Our target is a profilin-1-like protein from the bamboo shark family, Hemiscylliidae. Profilins are small actin-binding proteins. The site is a mostly helical surface where the two ends of the chain lie together, and our binder is a nanobody.

Here is the target: MAWMDYVDSLMTANGVGEVAIVGIGCKSIWAATKNGNFCKITCDQISALLGDIKVLQQNGIQLGDKKYTFVTTDCEQNSAANDWKWITISAKGDLKVSAVIHRTETSLILIEAANTDLKGPSLLEILQRTVNYLLANHI

And here is the starting nanobody: EVKLVESGGGLVQPGGSLRLSCAASGSISDFLIIGWYRQTPGKQRDLVADIFGGSIINYGDSVKGRFTISRDNTKNTVYLQMNSLKPEDTAVYYCYGFGNDVRDYWGQGTQVTVSS

Folding the sequences together gives this model.
């Protein structure tokens, strides 16, 4: 099963603008929406995501050429290191679209709204269904 | 308004076959996930088979190799071909969809009974 098929499928949900799947071990892009920003995500940016969540909260997040503000996460404050399963973030600048990053065992799945109509909770719902599907099917 | 309507259930002998149909009132392309669950009395609904996106298919362990899910975009219909049916396949079969609008949709169910 090609990872690009998952990216293409997620892009069919209303209001989704970009999707990427990146490997945690190799710290590289397995698949991403073509001609977007997520295809520019670097190894250093993936390493930062996998690092201390307090750094993400304080300094924000860089993905490709865009900067994001940390919004919320599934893990509580005082959690050590990188225990989180998902985080929600908001793009900086004039158009503050929502994005969500979710872990699997071997990867991170990233999804960003095309516009401000699609909010973080809805993006998270879409992504959680996808991750549950992957985990249930050992993909 | 999106509706899912099942058909094709009935009584069949062990070893027999049935084909279930699920017609969507809109487009089946409006679903990120579409497929089939089944339920016996007193138990939770169990996954039978589903399609993620347009082509990524998953089957429940007890039906692998016997059941086949497929879709026909021109008829806005998802099918479940059930072969080599066993008494333990007796259940109410529900069509299920998770829409691109981030909502769950369930059909009313169709009874499948496998009995001699």
């Amino acid at each position: 099963m090609a990872w690009m098929d998952y990216v293409d499928s997620l892009m069919t949900a209303n209001g989704v603008g970009e999707v990427a799947i990146v490997g945690i071990g190799c710290k590289s892009i397995w698949a991403a929406t073509k001609n977007g920003n997520f295809c520019k995500i670097t190894c250093d940016q993936i390493s930062a995501l996998l690092g201390d969540i307090k750094v993400l909260q304080q300094n924000g997040i860089q993905l490709g050429d865009k900067k994001y503000t940390f919004v919320t996460t599934d893990c509580e404050q005082n959690s050590a290191a990188n225990d989180w399963k998902w985080i929600t973030i908001s793009a900086k600048g004039d158009l503050k679209v929502s994005a969500v990053i979710h872990r699997t065992e071997t990867s991170l799945i990233l999804i960003e709204a095309a516009n401000t109509d699609l909010k973080g909770p809805s993006l998270l719902e879409i992504l959680q269904r996808t991750v549950n599907y992957l985990l249930a099917n050992h993909i | 308004e999106v509706k899912l309507v099942e058909s094709g259930g009935g009584l069949v002998q062990p070893g027999g076959s049935l084909r279930l149909s699920c017609a969507a009132s809109g487009s089946i392309s409006d679903f990120l996930i579409i497929g089939w669950y089944r339920q016996t009395p007193g138990k939770q609904r169990d996954l039978v088979a589903d399609i993620f996106g347009g082509s990524i298919i998953n089957y429940g362990d007890s039906v692998k190799g016997r059941f086949t899910i497929s879709r026909d975009n021109t008829k806005n219909t998802v099918y479940l071909q059930m072969n080599s049916l066993k008494p333990e396949d007796t259940a109410v079969y529900y069509c299920y969809g998770f829409g691109n609008d981030v909502r769950d949709y369930w059909g009313q169910g169709t009874q499948v009974t496998v009995s001699s």

Numbering runs sequentially along each chain, with no antibody scheme. The target site includes Tyr6, Ser9 and Leu10 on one helix, and Glu125, Ile126, Arg129 and Tyr133 on another. Every structure and outcome here is a computed prediction, plausible but never checked by experiment. We compare each mutant with the best design so far, the template.

We begin in CDR2, with valine in place of Asn58, which lies against target Tyr133 and Asn137 and makes a backbone hydrogen bond to that tyrosine. The mutant comes out behind in the prediction. Valine touches target Tyr133 and Ala136, and binder Ile56 loses its backbone hydrogen bond to Tyr133. A compact polar side chain may suit this spot better.

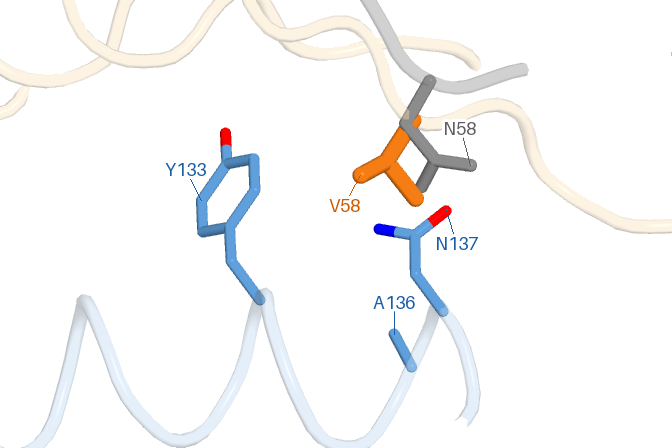
Valine (orange) in place of Asn58 (gray), with target Tyr133, Ala136 and Asn137 (blue). Throughout, dashed lines are the polar contacts of just the one model drawn; the text goes by what most predictions agree on, which may be fewer bonds.

Next is proline in place of Leu32, a CDR1 residue resting on target Ser9 and Leu10. This is expected to reduce affinity sharply. No reliable binding arrangement emerges; proline may distort the loop while giving up leucine's reach.

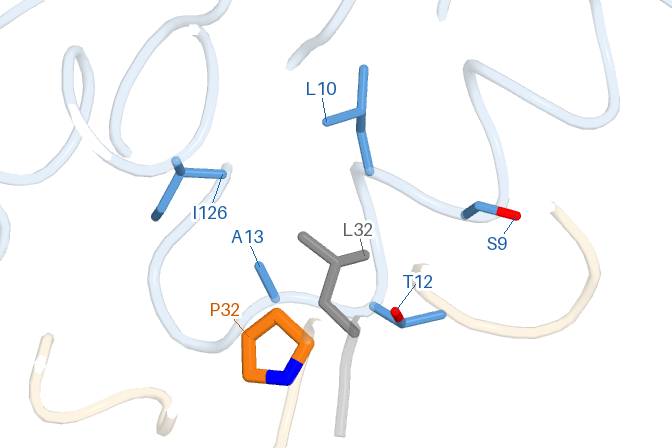
Proline in place of Leu32, with target Ser9 and Leu10.

In CDR3, consider tyrosine in place of Phe98, whose ring meets target Glu125, Ile126 and Arg129. The change is predicted to be very harmful. The nanobody's placement becomes uncertain, perhaps because the site has no room for even an added hydroxyl.

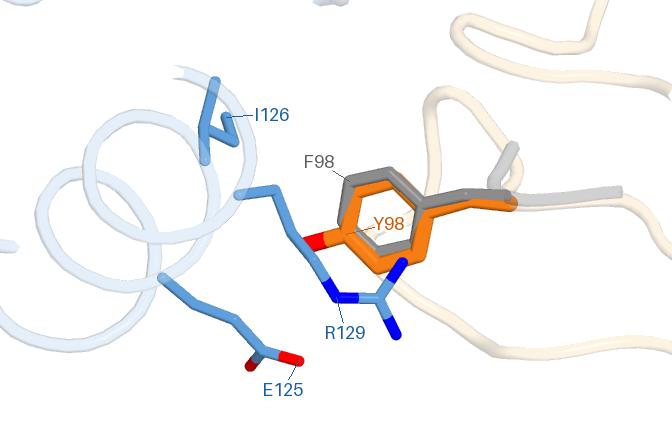
Tyrosine in place of Phe98, with target Glu125, Ile126 and Arg129.

What about phenylalanine in place of Gly53, which grazes target Ser9 from CDR2? It is predicted to impair binding. The new ring covers target Ser9 and Leu10, but binder Leu32 and Phe52 both lose that serine, and Phe52 also loses target Tyr6. The bulk seems to displace its neighbours.

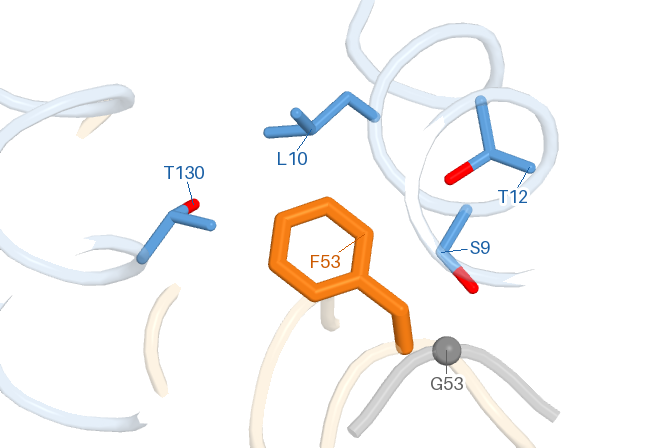
Phenylalanine in place of Gly53, with target Ser9 and Leu10.

Now take arginine in place of Val102, which sits in CDR3 against target Glu125 and Ile126. The prediction puts this mutant far behind, with no dependable complex. Despite the nearby glutamate, a long, charged side chain probably fits poorly where valine made a compact nonpolar contact.

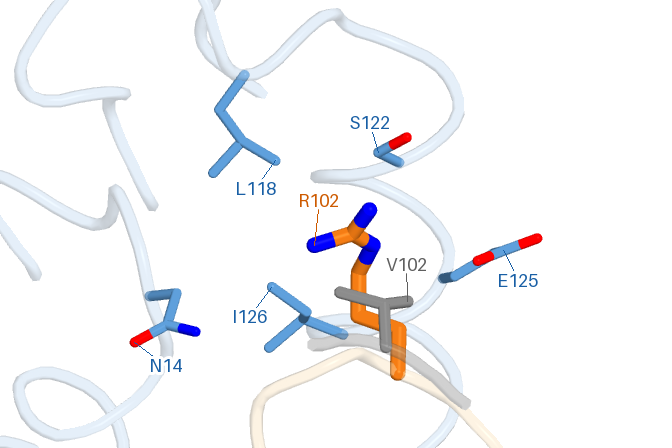
Arginine in place of Val102, with target Ser122, Glu125 and Ile126.

Back in CDR2, we have glycine in place of Asp50, which presses against target Tyr133. This is expected to enhance affinity. Glycine makes a backbone hydrogen bond to that tyrosine, binder Ile33 settles onto target Arg129 and Tyr133, and binder Asp61 hydrogen-bonds to target His138. Some contacts go, including binder Tyr96's hydrogen bond to target Arg129. Burying a carboxylate is costly, so removing it plausibly lets the tyrosine nestle closer. This mutant becomes the template.

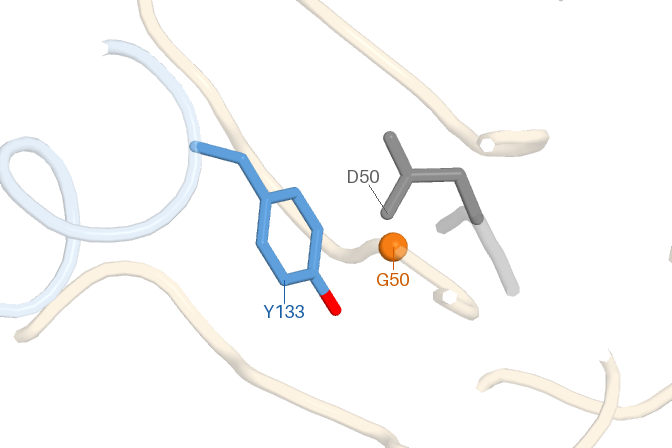
Glycine in place of Asp50, with target Tyr133.

On that template comes tryptophan in place of Phe98, which now touches target Ile126 and Arg129. Binding is predicted to be severely impaired. Tryptophan keeps both partners, but binder Leu32, Asp61 and Val102 lose target Leu10, His138 and Ser122, respectively. The larger ring may push the surfaces out of alignment.

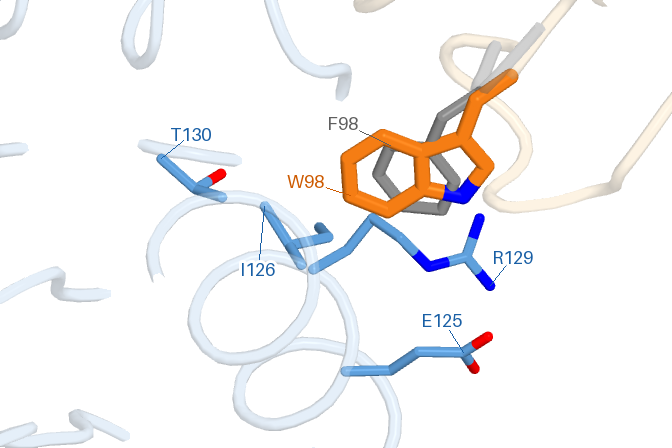
Tryptophan in place of Phe98, with target Ile126 and Arg129.

Then there is valine in place of Phe52, a CDR2 ring spanning target Tyr6, Ser9, Leu10, Thr130 and Tyr133. We expect greatly reduced affinity. Of those partners valine keeps only Tyr133, and binder Gly50 loses its hydrogen bond. Valine is apparently too short to bridge the two helices.

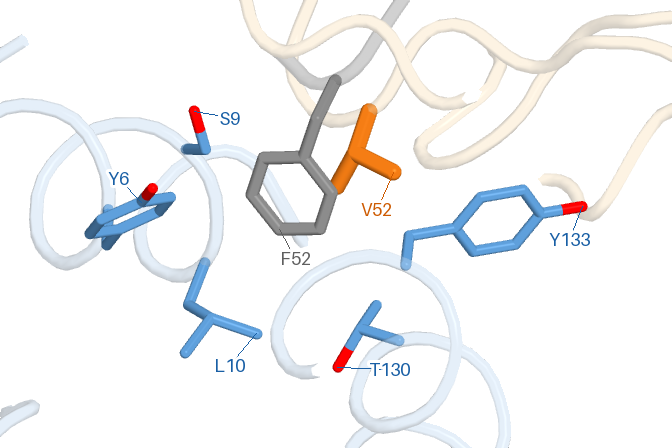
Valine in place of Phe52, with target Tyr6, Ser9, Leu10, Thr130 and Tyr133.

Next door is valine in place of Ile51, which only brushes target Tyr133. The change is predicted to be harmless, with no clear gain, so the template stays. Valine makes the same faint contact, suggesting that the missing methyl group matters little.

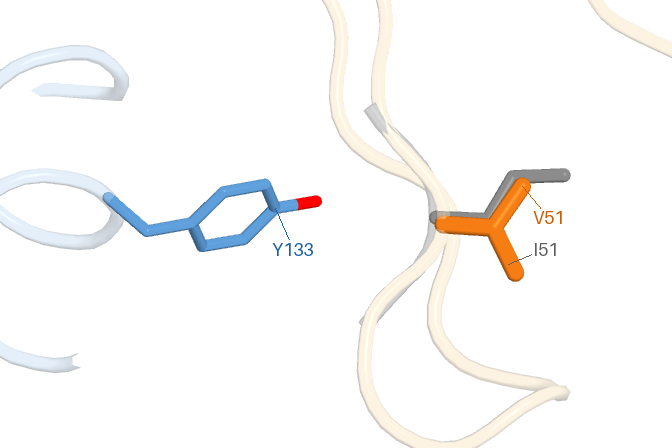
Valine in place of Ile51, with target Tyr133.

Now consider arginine in place of Gly53, still just skimming target Ser9. This mutant comes out far behind in the prediction, although arginine hydrogen-bonds to target Thr12. As with phenylalanine, the loop may need glycine's small size or backbone freedom.

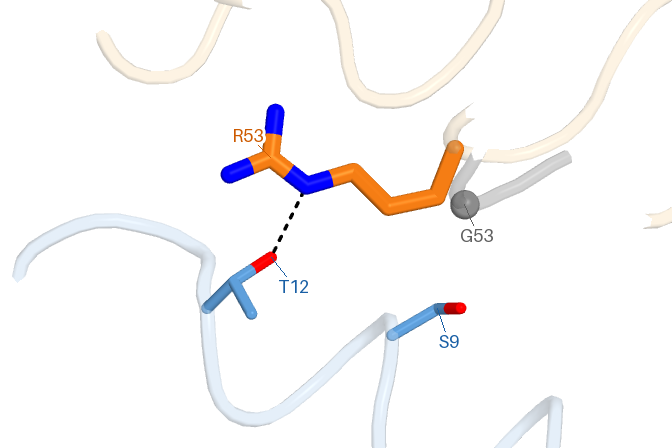
Arginine in place of Gly53, with target Ser9 and Thr12.

Further along CDR2 comes glycine in place of Ile57, which has little contact with target Tyr133. It is predicted to be harmful. Glycine lightly touches target Tyr133 and Asn137, so the contacts don't explain the result; the binder's backbone may simply become too flexible.

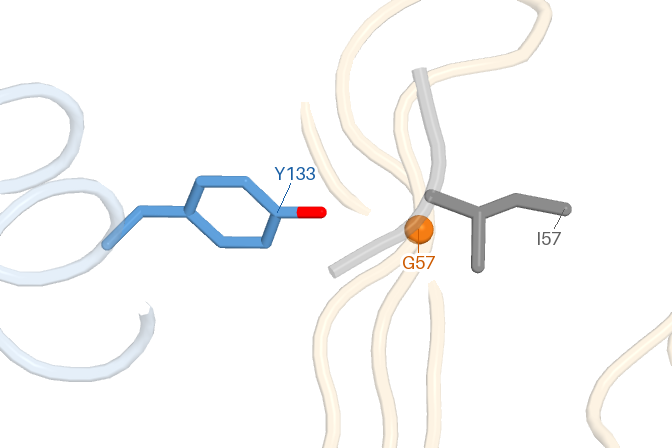
Glycine in place of Ile57, with target Tyr133.

We return to CDR1 for lysine in place of Leu32, the neighbour of target Ser9 and Leu10. Affinity is expected to drop steeply. The complex can no longer be placed with confidence, possibly because a charge is unwelcome against the target's leucine.

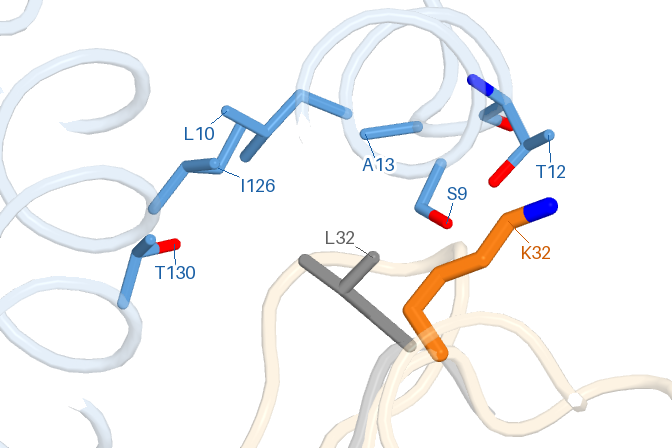
Lysine in place of Leu32, overlaid on the template's pose, with target Ser9 and Leu10.

In CDR3, take serine in place of Asn100, which touches target Ala13 and shares a backbone hydrogen bond with target Asn14. The prediction comes out about level, and we keep the template. Serine has no lasting target contact, so those interactions appear dispensable.

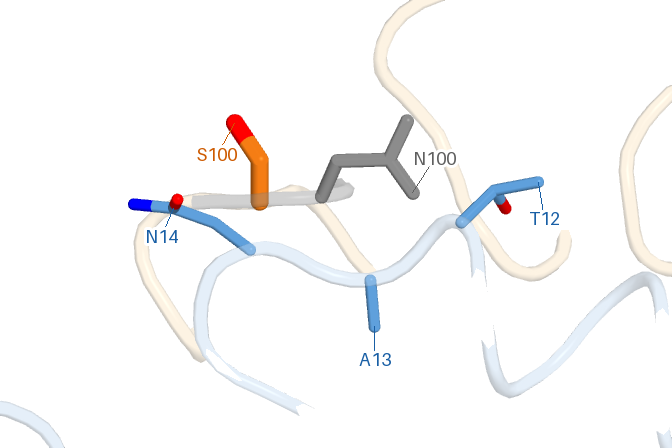
Serine in place of Asn100, with target Thr12, Ala13 and Asn14.

How about tyrosine in place of Leu32, again at target Ser9 and Leu10? This is expected to reduce affinity. Tyrosine meets target Leu10 and Ala13 and hydrogen-bonds to target Thr130, but binder Phe52 loses target Tyr6. The new bond apparently cannot make up for the disturbed packing.

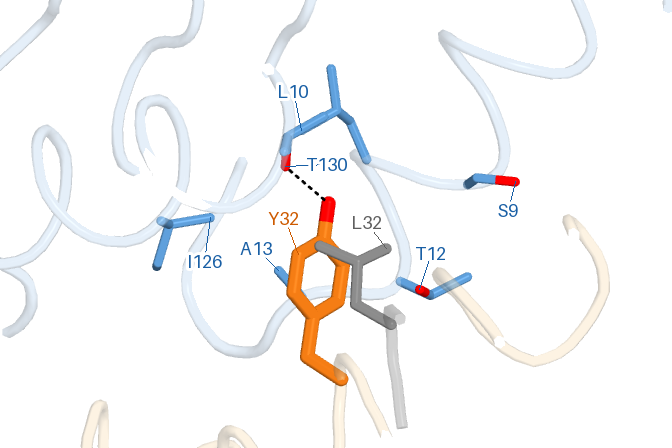
Tyrosine in place of Leu32, with target Ser9, Leu10, Ala13 and Thr130.

In CDR2 we have arginine in place of Asn58, which now hydrogen-bonds to target Tyr133 through both backbone and side chain, and touches target Asn137. The change is predicted to impair binding heavily. Arginine bonds to target Tyr6 instead, while binder Gly50 and Asp61 lose their hydrogen bonds to the target. It is probably too long to preserve the fit around Tyr133.

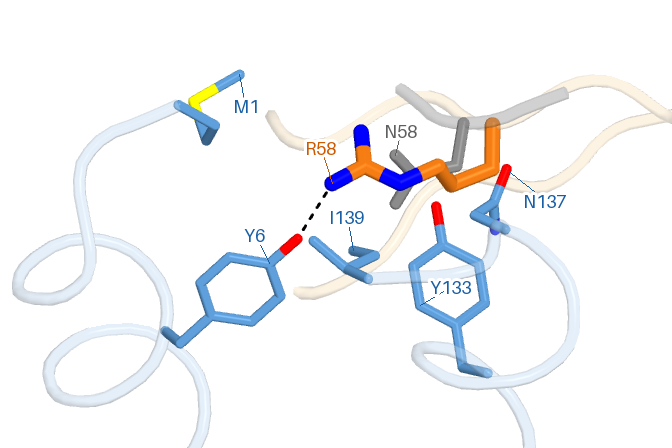
Arginine in place of Asn58, with target Tyr6, Tyr133 and Asn137.

Now take glutamine in place of Asp101, a CDR3 residue that scarcely reaches target Asn14. This is predicted to be helpful, and the mutant becomes the template. Glutamine holds no steady contact with the target, and binder Asp61 loses its bond to target His138. The contacts offer no explanation, though removing a charge might benefit the loop.

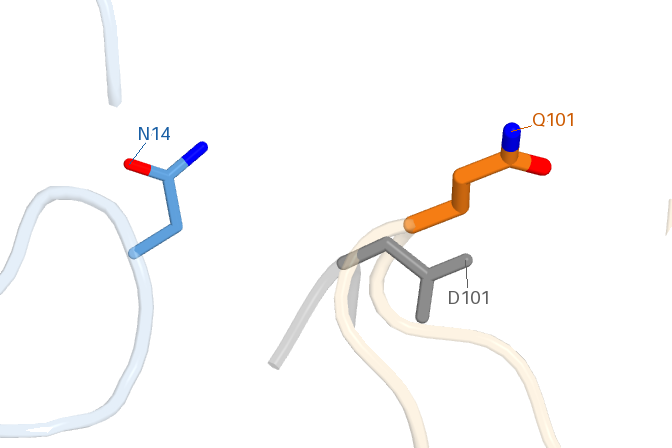
Glutamine in place of Asp101, with target Asn14.

The best design overall therefore carries glycine in place of Asp50 and glutamine in place of Asp101. It comes out far ahead of the start in the prediction, with moderate confidence in its interface.

Here is its sequence: EVKLVESGGGLVQPGGSLRLSCAASGSISDFLIIGWYRQTPGKQRDLVAGIFGGSIINYGDSVKGRFTISRDNTKNTVYLQMNSLKPEDTAVYYCYGFGNQVRDYWGQGTQVTVSS

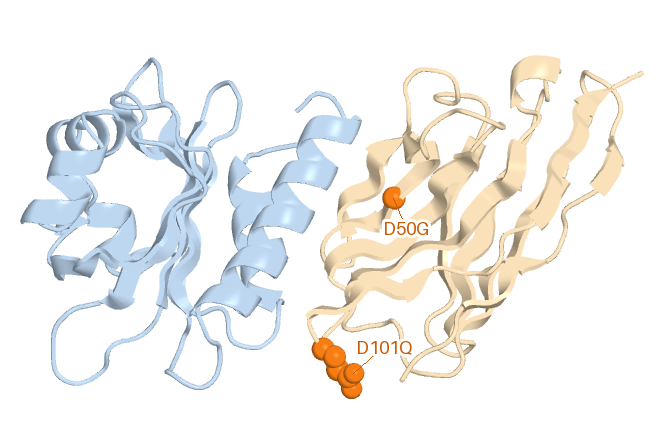
The final complex, with the target pale blue, the binder pale orange and the changes at binder positions 50 and 101 as orange spheres.

So what does this target want? The predictions favor closely sized nonpolar side chains across its two helices. Binder Phe52 bridges them, Leu32 covers target Leu10, and Ile56 meets target Asp5 and Tyr6. Binder Phe98 and Val102 share target Ile126, while Asp104 supplies a salt bridge to target Arg129. Around target Tyr133, the predictions favor room and hydrogen bonds from binder Gly50 and Asn58, with packing from Ile33 and framework Leu47. They also prefer glutamine to aspartate at binder position 101, and tolerate modest trimming at 51 and 100.

They disfavor larger rings at binder position 98, a short side chain at 52, bulk at 53, glycine at 57, valine at 58, proline or tyrosine at 32, and long, positively charged side chains at 32, 58 or 102. On this modelled surface, an added hydrogen bond is seldom worth disturbing the fit around it.